The binder covered a long, helical surface of the bacterial RNA polymerase subunit sigma-24, where hydrophobic patches lay among charged side chains, many of them arginines. All structures and outcomes here were computed, not measured, so every verdict on binding is a prediction drawn from a modeled interface.

Target sequence: MLAVLDGPTDLALVQRVLALDDRHAFTSLVRRHQSPLRAFALRLCAGDVARADDTAQEAFLLAYRHLGSWRREAPLRSWLLKLCYRAFLTEQRRAHRRHERLDDDDRGLRPAAPEPGAPPPDPTPRRDVLRALAELKPEERAALALCFQQGLTHDEAAAVLDVPLGTLKSHVARGKERLRALLTGYATEAA

Starting minibinder, 63 residues: GSESLIEKIYKALKNIDDDDEEELDEILKAIFVLLDDDDKAYDDDDRSSSFEDRLKKRIDKKR

A model of the two together, with the target as the first chain:
């Protein structure tokens, strides 16, 4: 028996949460799944740790509220990734509206001009990758992370993003081309 | 010397054929592994416990 080492299945934990409001069982689900969700959120948020953490938190809040909506037709992890992407899009739309509002409302206030001396170029190739990911469309970035970070098939990733398979394949293809062009452009410039 | 794994990945990206999708896919997987490994350097038991504690408080507020 592997109950101590592996613990109960996702289904068993979900059933305890639904039948008993078992918060310990839900905490066990969070402990099991937070690492892949936080990793996915970090890719979606292009390395912004605080935003990624908030996105993963929102995904688990949605999961707690809507746990009965998990159909068992896909692994719980895939369903959680779907909620993570939805949380990310919601925050992205909220940030966009906030930016538009600030542009309108900020016209009379000006901080002191920032000093020249933009930060030196990031010397690490890691920051170039994160910068390149940030330049992709959100759906392209998500498609690449689901397929290459999370190991999902195109069919599985399409289900997570709630798009047709052809659309998912297009996101992957365009994301790959864009990422390659950006990264090879950096390597040529750095040489 | 000073050529890191990520620099080898960039060189491979420049040199692969446009129609070598399998090699490009392997390179992309390696890039995400590299990013995830770097992220693990900052993700310890304290940060996981803080994440869980903050989430538990938010769930308790929502009932």
């Amino acid at each position: 028996m592997l109950a101590v080492l592996d613990g109960p299945t996702d289904l068993a934990l979900v059933q305890r949460v639904l039948a008993l409001d078992d918060r310990h069982a839900f905490t066990s689900l969070v402990r099991r799944h937070q690492s892949p969700l936080r990793a996915f959120a970090l890719r979606l948020c292009a390395g912004d740790v605080a935003r990624a953490d908030d996105t993963a938190q929102e995904a688990f809040l949605l999961a707690y509220r809507h746990l009965g909506s998990w159909r068992r037709e896909a692994p719980l992890r895939s369903w959680l990734l779907k909620l993570c992407y939805r949380a990310f899009l919601t925050e992205q739309r909220r940030a966009h509206r906030r930016h538009e509002r600030l542009d309108d409302d900020d016209r009379g206030l000006r901080p002191a001009a920032p000093e020249p001396g933009a930060p030196p170029p990031d010397p690490t190739p890691r920051r170039d990758v994160l910068r390149a990911l940030a330049e992709l469309k959100p759906e392209e970035r998500a498609a690449l992370a689901l397929c290459f970070q999370q190991g999902l098939t195109h069919d599985e990733a399409a289900a997570v993003l709630d798009v047709p398979l052809g659309t998912l394949k297009s996101h992957v293809a365009r994301g790959k081309e864009r990422l390659r062009a950006l990264l090879t452009g950096y390597a040529t410039e750095a040489a | 010397g000073s050529e890191s794994l990520i620099e080898k990945i960039y060189k491979a990206l420049k040199n692969i054929d446009d129609d070598d999708e399998e090699e490009l896919d392997e390179i992309l997987k390696a890039i995400f592994v590299l990013l995830d490994d770097d992220d693990k350097a900052y993700d310890d038991d304290d940060r996981s416990s803080s994440f869980e504690d903050r989430l538990k408080k938010r769930i308790d507020k929502k009932r």

The binder's first helix lay against target Pro125 and Leu183. Its long second helix ran from target Lys176 and Phe148, past Arg43 and Val129, to Phe60 and Tyr64. Each variant carried mutations in the binder and was compared with the parent, the best design up to that point.

The first variant had isoleucine in place of Leu28, proline in place of Leu35 and aspartate in place of Arg58, and it ranked worse. Ile28 still touched target Phe148 and Lys176, but Pro35 lost the leucine's packing against target Arg43, Arg126, Val129 and Leu130, and may have distorted the second helix. Asp58 gave up the salt bridge to target Glu58.

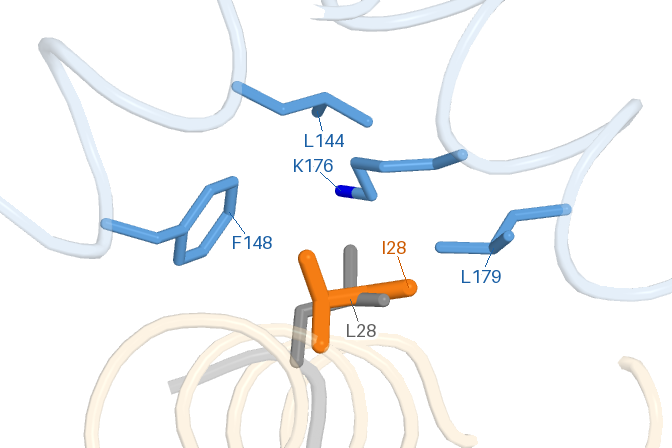
Isoleucine (orange) in place of Leu28 (gray), with target Phe148, Lys176 and Leu179 in blue. Here and below, any dashes link polar atoms that lie close in one sampled model; some don't hold up in repeat predictions, and the text doesn't count them.

With glycine in place of Phe32, phenylalanine in place of Leu35 and asparagine in place of Asp38, predicted affinity decreased. Phe32 had rested against target Arg43, Leu144, Ala145, Phe148 and Gln149, a site glycine left nearly empty. Phe35 kept the leucine's partners, so the vacancy and the lost salt bridge from Asp38 to target Arg126 seemed likelier causes.

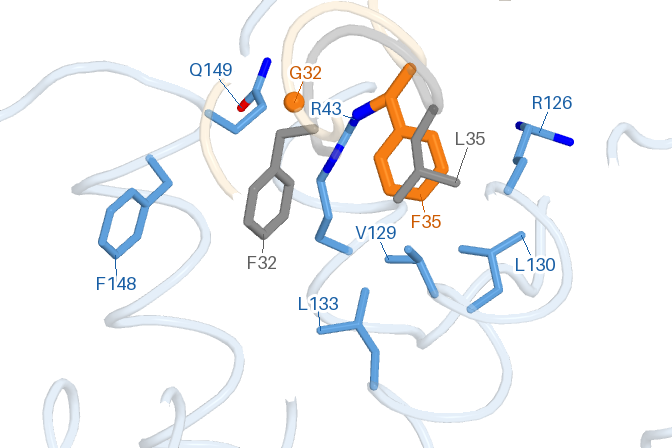
Phenylalanine in place of Leu35 and glycine in place of Phe32, near target Arg43, Val129 and Phe148.

Glutamate in place of Asp43, tyrosine in place of Phe51 and asparagine in place of Leu55 were together computed to be unfavorable. Glu43 preserved the salt bridge to target Arg38. Farther along the second helix, Tyr51 lost target Arg38 and Phe60, perhaps because its hydroxyl fitted poorly, and Asn55 only grazed the patch that leucine had covered.

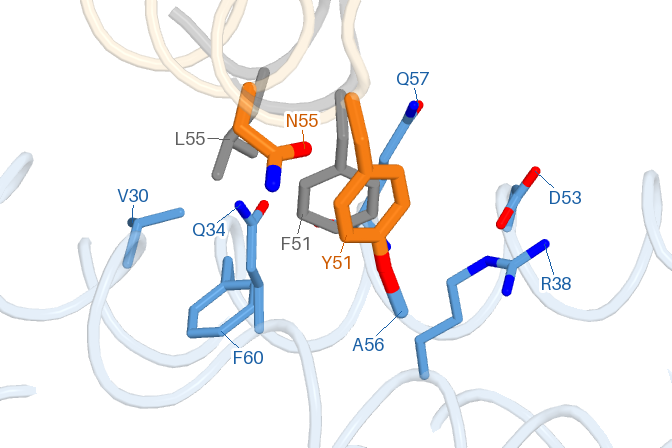
Tyrosine in place of Phe51 and asparagine in place of Leu55, with target Val30, Gln57 and Phe60.

Arginine in place of Tyr10, tyrosine in place of Lys14 and glutamine in place of Arg63 were predicted to be neutral, and the parent was retained. On the first helix, Arg10 exchanged packing against target Leu183 and Ala187 for a salt bridge to Asp128, while Tyr14 picked up target Ala187. These shifts may have balanced, with the binder's terminal residue remaining peripheral.

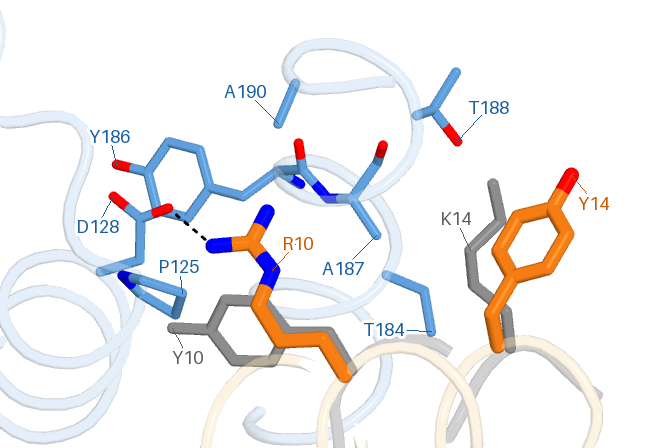
Arginine in place of Tyr10 and tyrosine in place of Lys14, near target Pro125, Asp128 and Ala187.

A variant with glutamate in place of Lys29, valine in place of Phe51 and leucine in place of Ile59 came out behind in the prediction. Glu29 stayed against target Phe148, but Val51, probably too short to replace the ring, made no lasting contact. Leu59 also lost the isoleucine's hold on target Arg23, Phe26 and Tyr64.

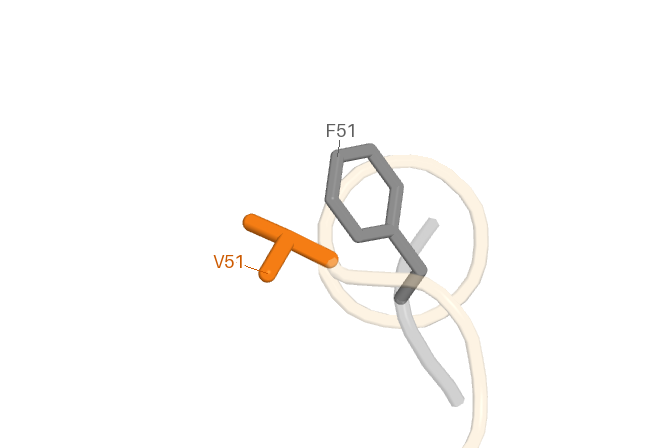
Valine in place of Phe51, with the old binder laid onto the new pose.

Leucine in place of Ile6, isoleucine in place of Asp43 and methionine in place of Lys56 were predicted to be beneficial. Leu6 added target Arg126 to its contact with Pro125. Ile43 traded the salt bridge to target Arg38 for packing against Ser35 and Ala39, and Met56 reached target Arg23 where lysine had found no stable partner. Broader nonpolar contact may have helped, though no single mutation could be credited. This variant became the parent.

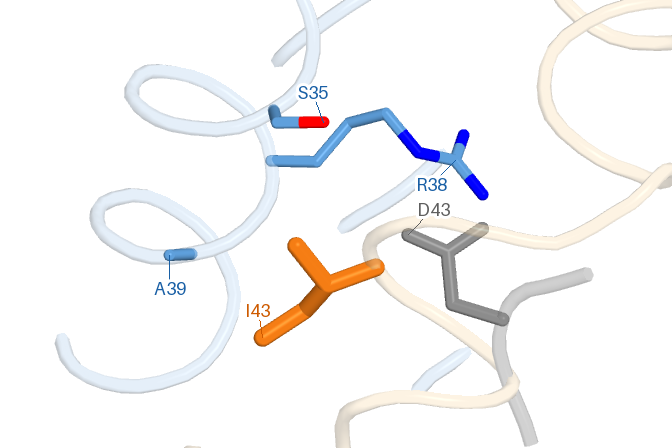
Isoleucine in place of Asp43 near target Ser35, Arg38 and Ala39, with the old binder laid onto the new pose.

Alanine in place of Ile16, phenylalanine in place of Leu28 and tryptophan in place of Asp60 left predicted affinity about the same and were not kept. In the loop, Ala16 retained the backbone hydrogen bond to target Arg180, and Phe28 met the same residues as leucine. Trp60 replaced a salt bridge to target Arg23 with packing against Arg23, Phe26 and Tyr64, possibly an even exchange.

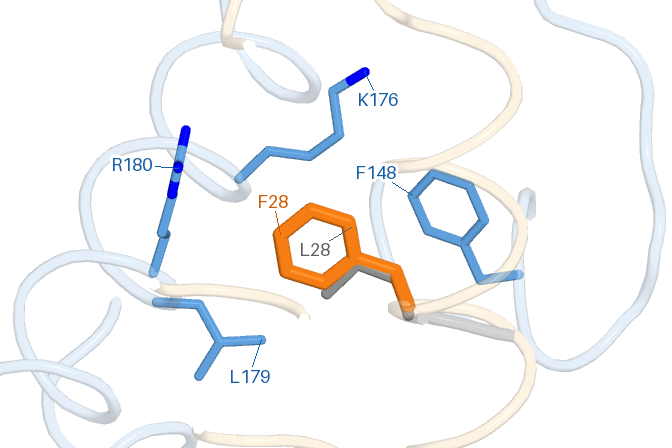
Phenylalanine in place of Leu28, beside target Phe148, Lys176 and Leu179.

The variant with phenylalanine in place of Tyr10, asparagine in place of Leu35 and leucine in place of Arg54 ranked worse. Phe10 remained well engaged, but polar Asn35 withdrew from target Arg43, Val129 and Leu130, and neighboring binder Asp36 lost its bonds to target Arg43 and Gln149. Leu54 also forfeited the salt bridge to target Asp53.

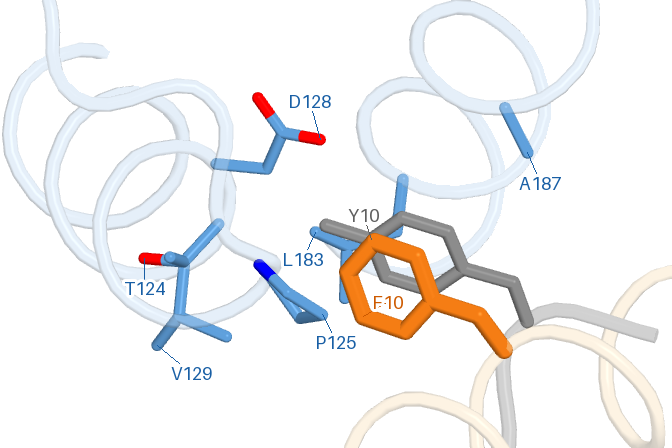
Phenylalanine in place of Tyr10, with target Pro125, Val129 and Leu183.

Leucine in place of Ile16, leucine in place of Ile43 and glycine in place of Ser48 came out level in the prediction, leaving the parent unchanged. Leu16 held on to target Arg180, and Leu43 shifted from target Ser35 and Ala39 to Arg38. Position 48 had no persistent contact before or after.

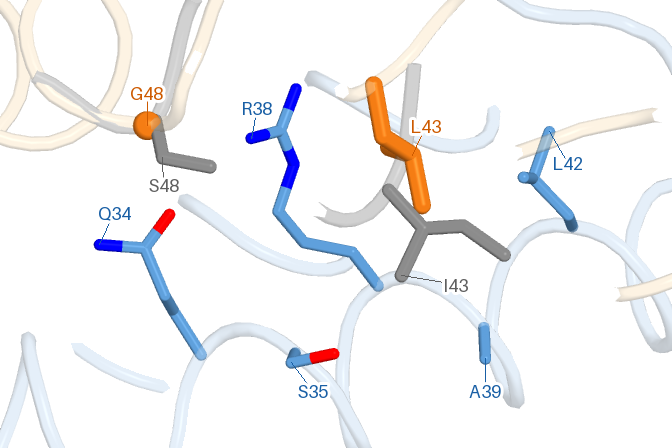
Leucine in place of Ile43 and glycine in place of Ser48, near target Ser35, Arg38 and Ala39.

With isoleucine in place of Leu6, asparagine in place of Tyr10 and tyrosine in place of Leu35, predicted affinity decreased sharply. Ile6 lost target Arg126, and Asn10 lost target Pro125 and Leu183. Tyr35 reached farther, to target Leu133, yet binder Asp36 again parted from target Arg43 and Gln149. The bulky ring may have disturbed its surroundings while the first helix loosened.

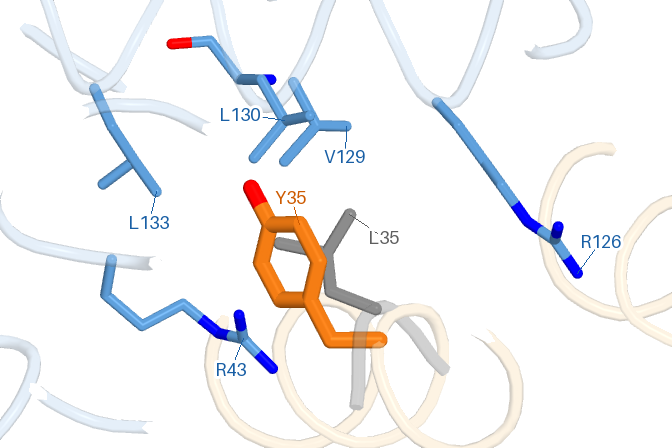
Tyrosine in place of Leu35, among target Arg43, Val129, Leu130 and Leu133.

Lysine in place of Asn15, asparagine in place of Leu35 and serine in place of Met56 were predicted to be strongly deleterious. Position 15 stayed off the target, and Ser56 swapped packing against target Arg23 for a hydrogen bond. Asn35 abandoned the leucine's site, and binder Asp36 lost its partners as in the earlier asparagine variant, suggesting that position 35 bore much of the cost.

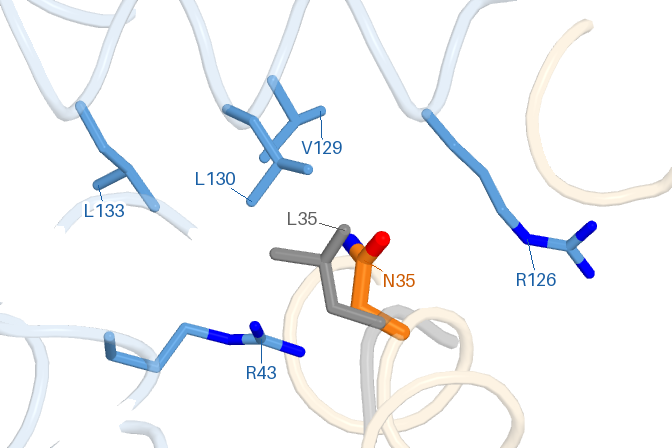
Asparagine in place of Leu35, with target Arg43, Arg126, Val129 and Leu130.

Proline in place of Leu13, threonine in place of Asp36 and phenylalanine in place of Leu55 were computed to be unfavorable. Pro13, a poor helix former, lost packing against target Leu183 and the backbone hydrogen bond to Arg180. Thr36 no longer engaged target Arg43 or Gln149. Phe55 still covered most of the leucine's patch and added target Phe26, making it a less likely cause.

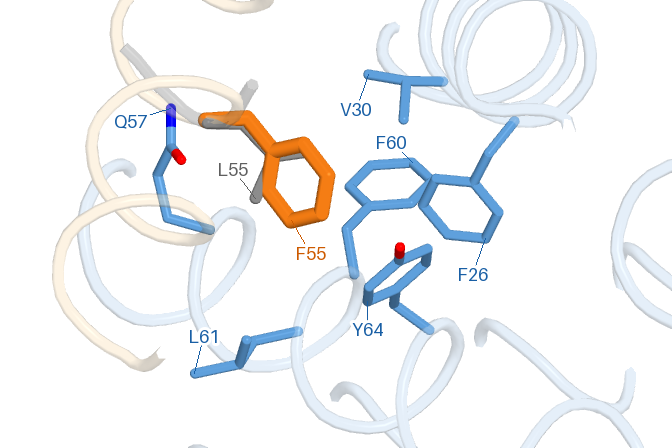
Phenylalanine in place of Leu55, near target Phe26, Val30, Phe60 and Leu61.

A variant with glutamine in place of Glu21, aspartate in place of Glu52 and alanine in place of Leu55 ranked alongside the parent and was not adopted. Gln21 hydrogen-bonded to target Lys176, and Asp52 kept the salt bridge to target Arg31. Ala55 shed most of the packing against target Val30, Gln57, Phe60 and Leu61, which was apparently either dispensable or offset elsewhere.

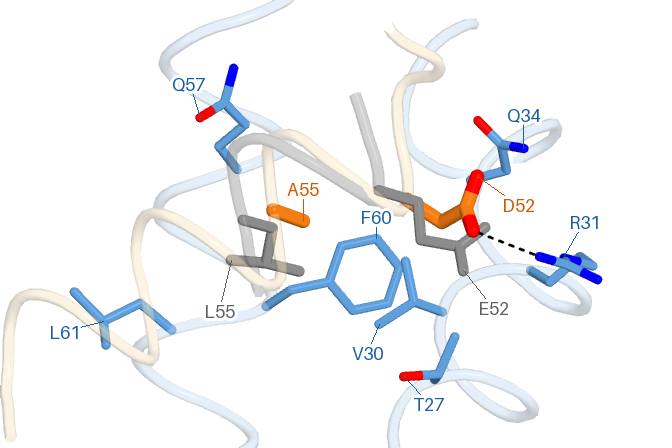
Aspartate in place of Glu52 and alanine in place of Leu55, with target Val30, Arg31 and Gln57.

Serine in place of Phe32, tyrosine in place of Phe51 and methionine in place of Asp60 came out far behind in the prediction. Ser32 merely brushed target Phe148 and Gln149, while Tyr51 lost target Val30, Asp53, Ala56 and Phe60. Met60 touched target Arg23 without the former salt bridge. Disrupting both aromatic sites at once plausibly explained the size of the drop.

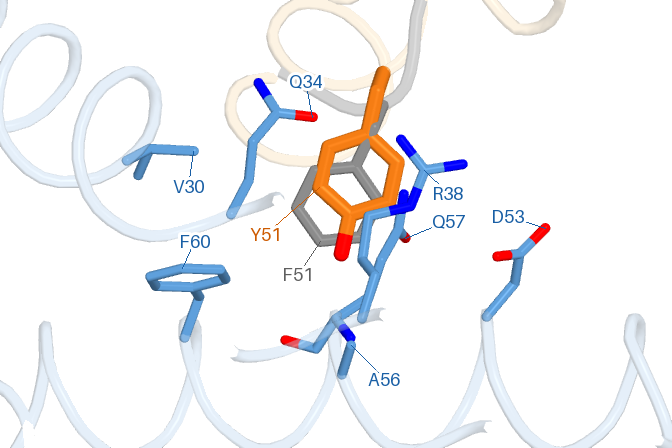
Tyrosine in place of Phe51, among target Gln34, Arg38, Gln57 and Phe60.

With isoleucine in place of Tyr10, valine in place of Lys14 and phenylalanine in place of Tyr42, predicted affinity increased. Ile10 kept target Pro125 and Leu183 and gained Val129 and Tyr186. Where lysine had hardly made contact, Val14 settled against target Arg180, Leu183, Tyr186 and Ala187. Phe42 lost the tyrosine's contacts, so a closer hydrophobic fit along the first helix seemed the likelier explanation. All three mutations passed into the new parent.

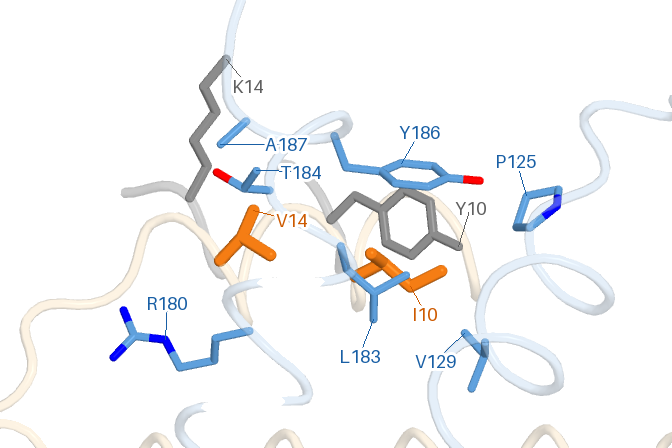
Isoleucine in place of Tyr10 and valine in place of Lys14, near target Val129, Leu183 and Tyr186.

Glutamate in place of Leu6, aspartate in place of Leu13 and glutamate in place of Arg47 were predicted to be deleterious. Glu6 lost target Arg126, and Asp13 lost target Leu179 and Arg180, while position 47 remained out of contact. Despite the nearby arginines, carboxylates seemed poor substitutes for leucine on this face of the first helix.

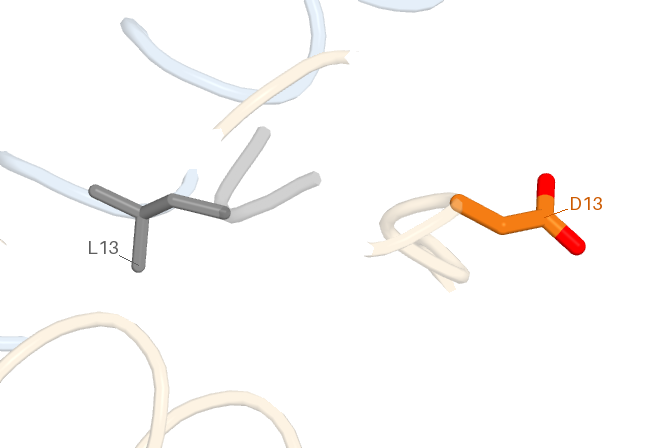
Aspartate in place of Leu13, with the old binder laid onto the new pose.

The variant with isoleucine in place of Asn15, methionine in place of Leu24 and lysine in place of Leu28 ranked far worse. The binder shifted on the target, with Met24 moving from target Lys176 to Cys147 and Phe148, and the backbone of Ile15 bonding to target Lys176. Lys28 kept little of the leucine's packing, perhaps because its charge was unwelcome between target Phe148 and the positive Lys176.

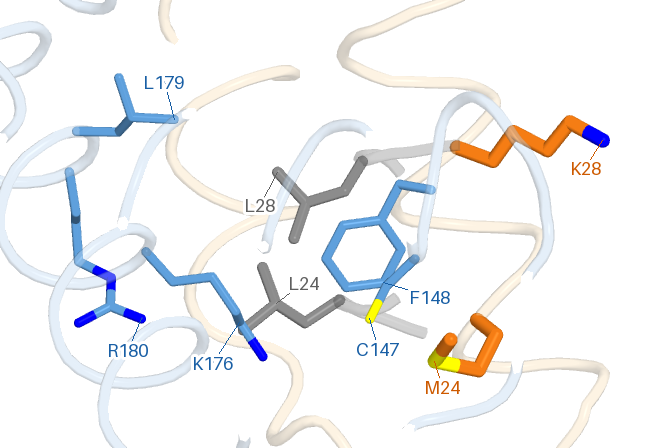
Lysine in place of Leu28 and methionine in place of Leu24, with target Cys147, Phe148 and Lys176.

Leucine in place of Ile16, leucine in place of Arg47 and methionine in place of Leu55 were predicted to be neutral, so the parent stood. Leu16 preserved the backbone hydrogen bond to target Arg180, and Leu47 found no regular partner. Met55, similarly nonpolar, kept target Gln57, Phe60 and Leu61 while losing Val30.

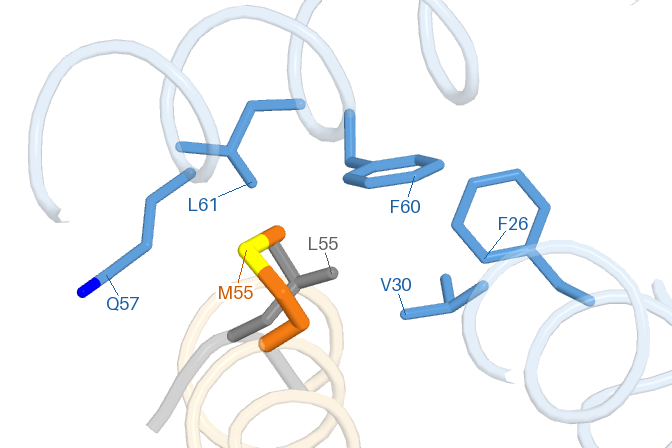
Methionine in place of Leu55, beside target Val30, Gln57, Phe60 and Leu61.

The best design overall carried the new residues Leu6, Ile10, Val14, Phe42, Ile43 and Met56, and ranked far better than the start in the prediction.

Final sequence: GSESLLEKIIKALVNIDDDDEEELDEILKAIFVLLDDDDKAFIDDDRSSSFEDRLMKRIDKKR

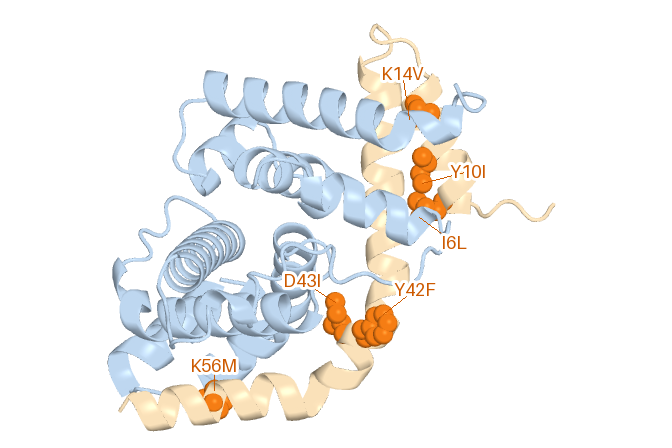
The final complex, with the target in pale blue, the binder in pale orange and side chains that differ from the start as orange spheres.

The predictions favored a row of hydrophobic anchors on the binder's second helix, although mutations always came in groups and individual roles remained inferences. These were Phe32 against target Leu144, Ala145 and Phe148, Leu35 against target Arg43 and Val129, and Phe51 against target Ala56, Gln57 and Phe60. Every variant that altered one of them fell behind. Binder Asp36, Asp38 and Asp39 complemented the nearby target Arg43 and Arg126. On the first helix, aliphatic residues at positions 6, 10, 13 and 14 were favored, facing target Pro125 and the stretch from Leu179 to Ala187.

Binder position 28 accepted leucine or phenylalanine, positions 43 and 56 did well with nonpolar side chains, and positions 16 and 55 tolerated alanine as well as larger nonpolar residues. The predictions argued against proline in either helix, small residues at 32, polar or aromatic residues at 35, tyrosine or valine at 51, aspartate at 13 and lysine at 28.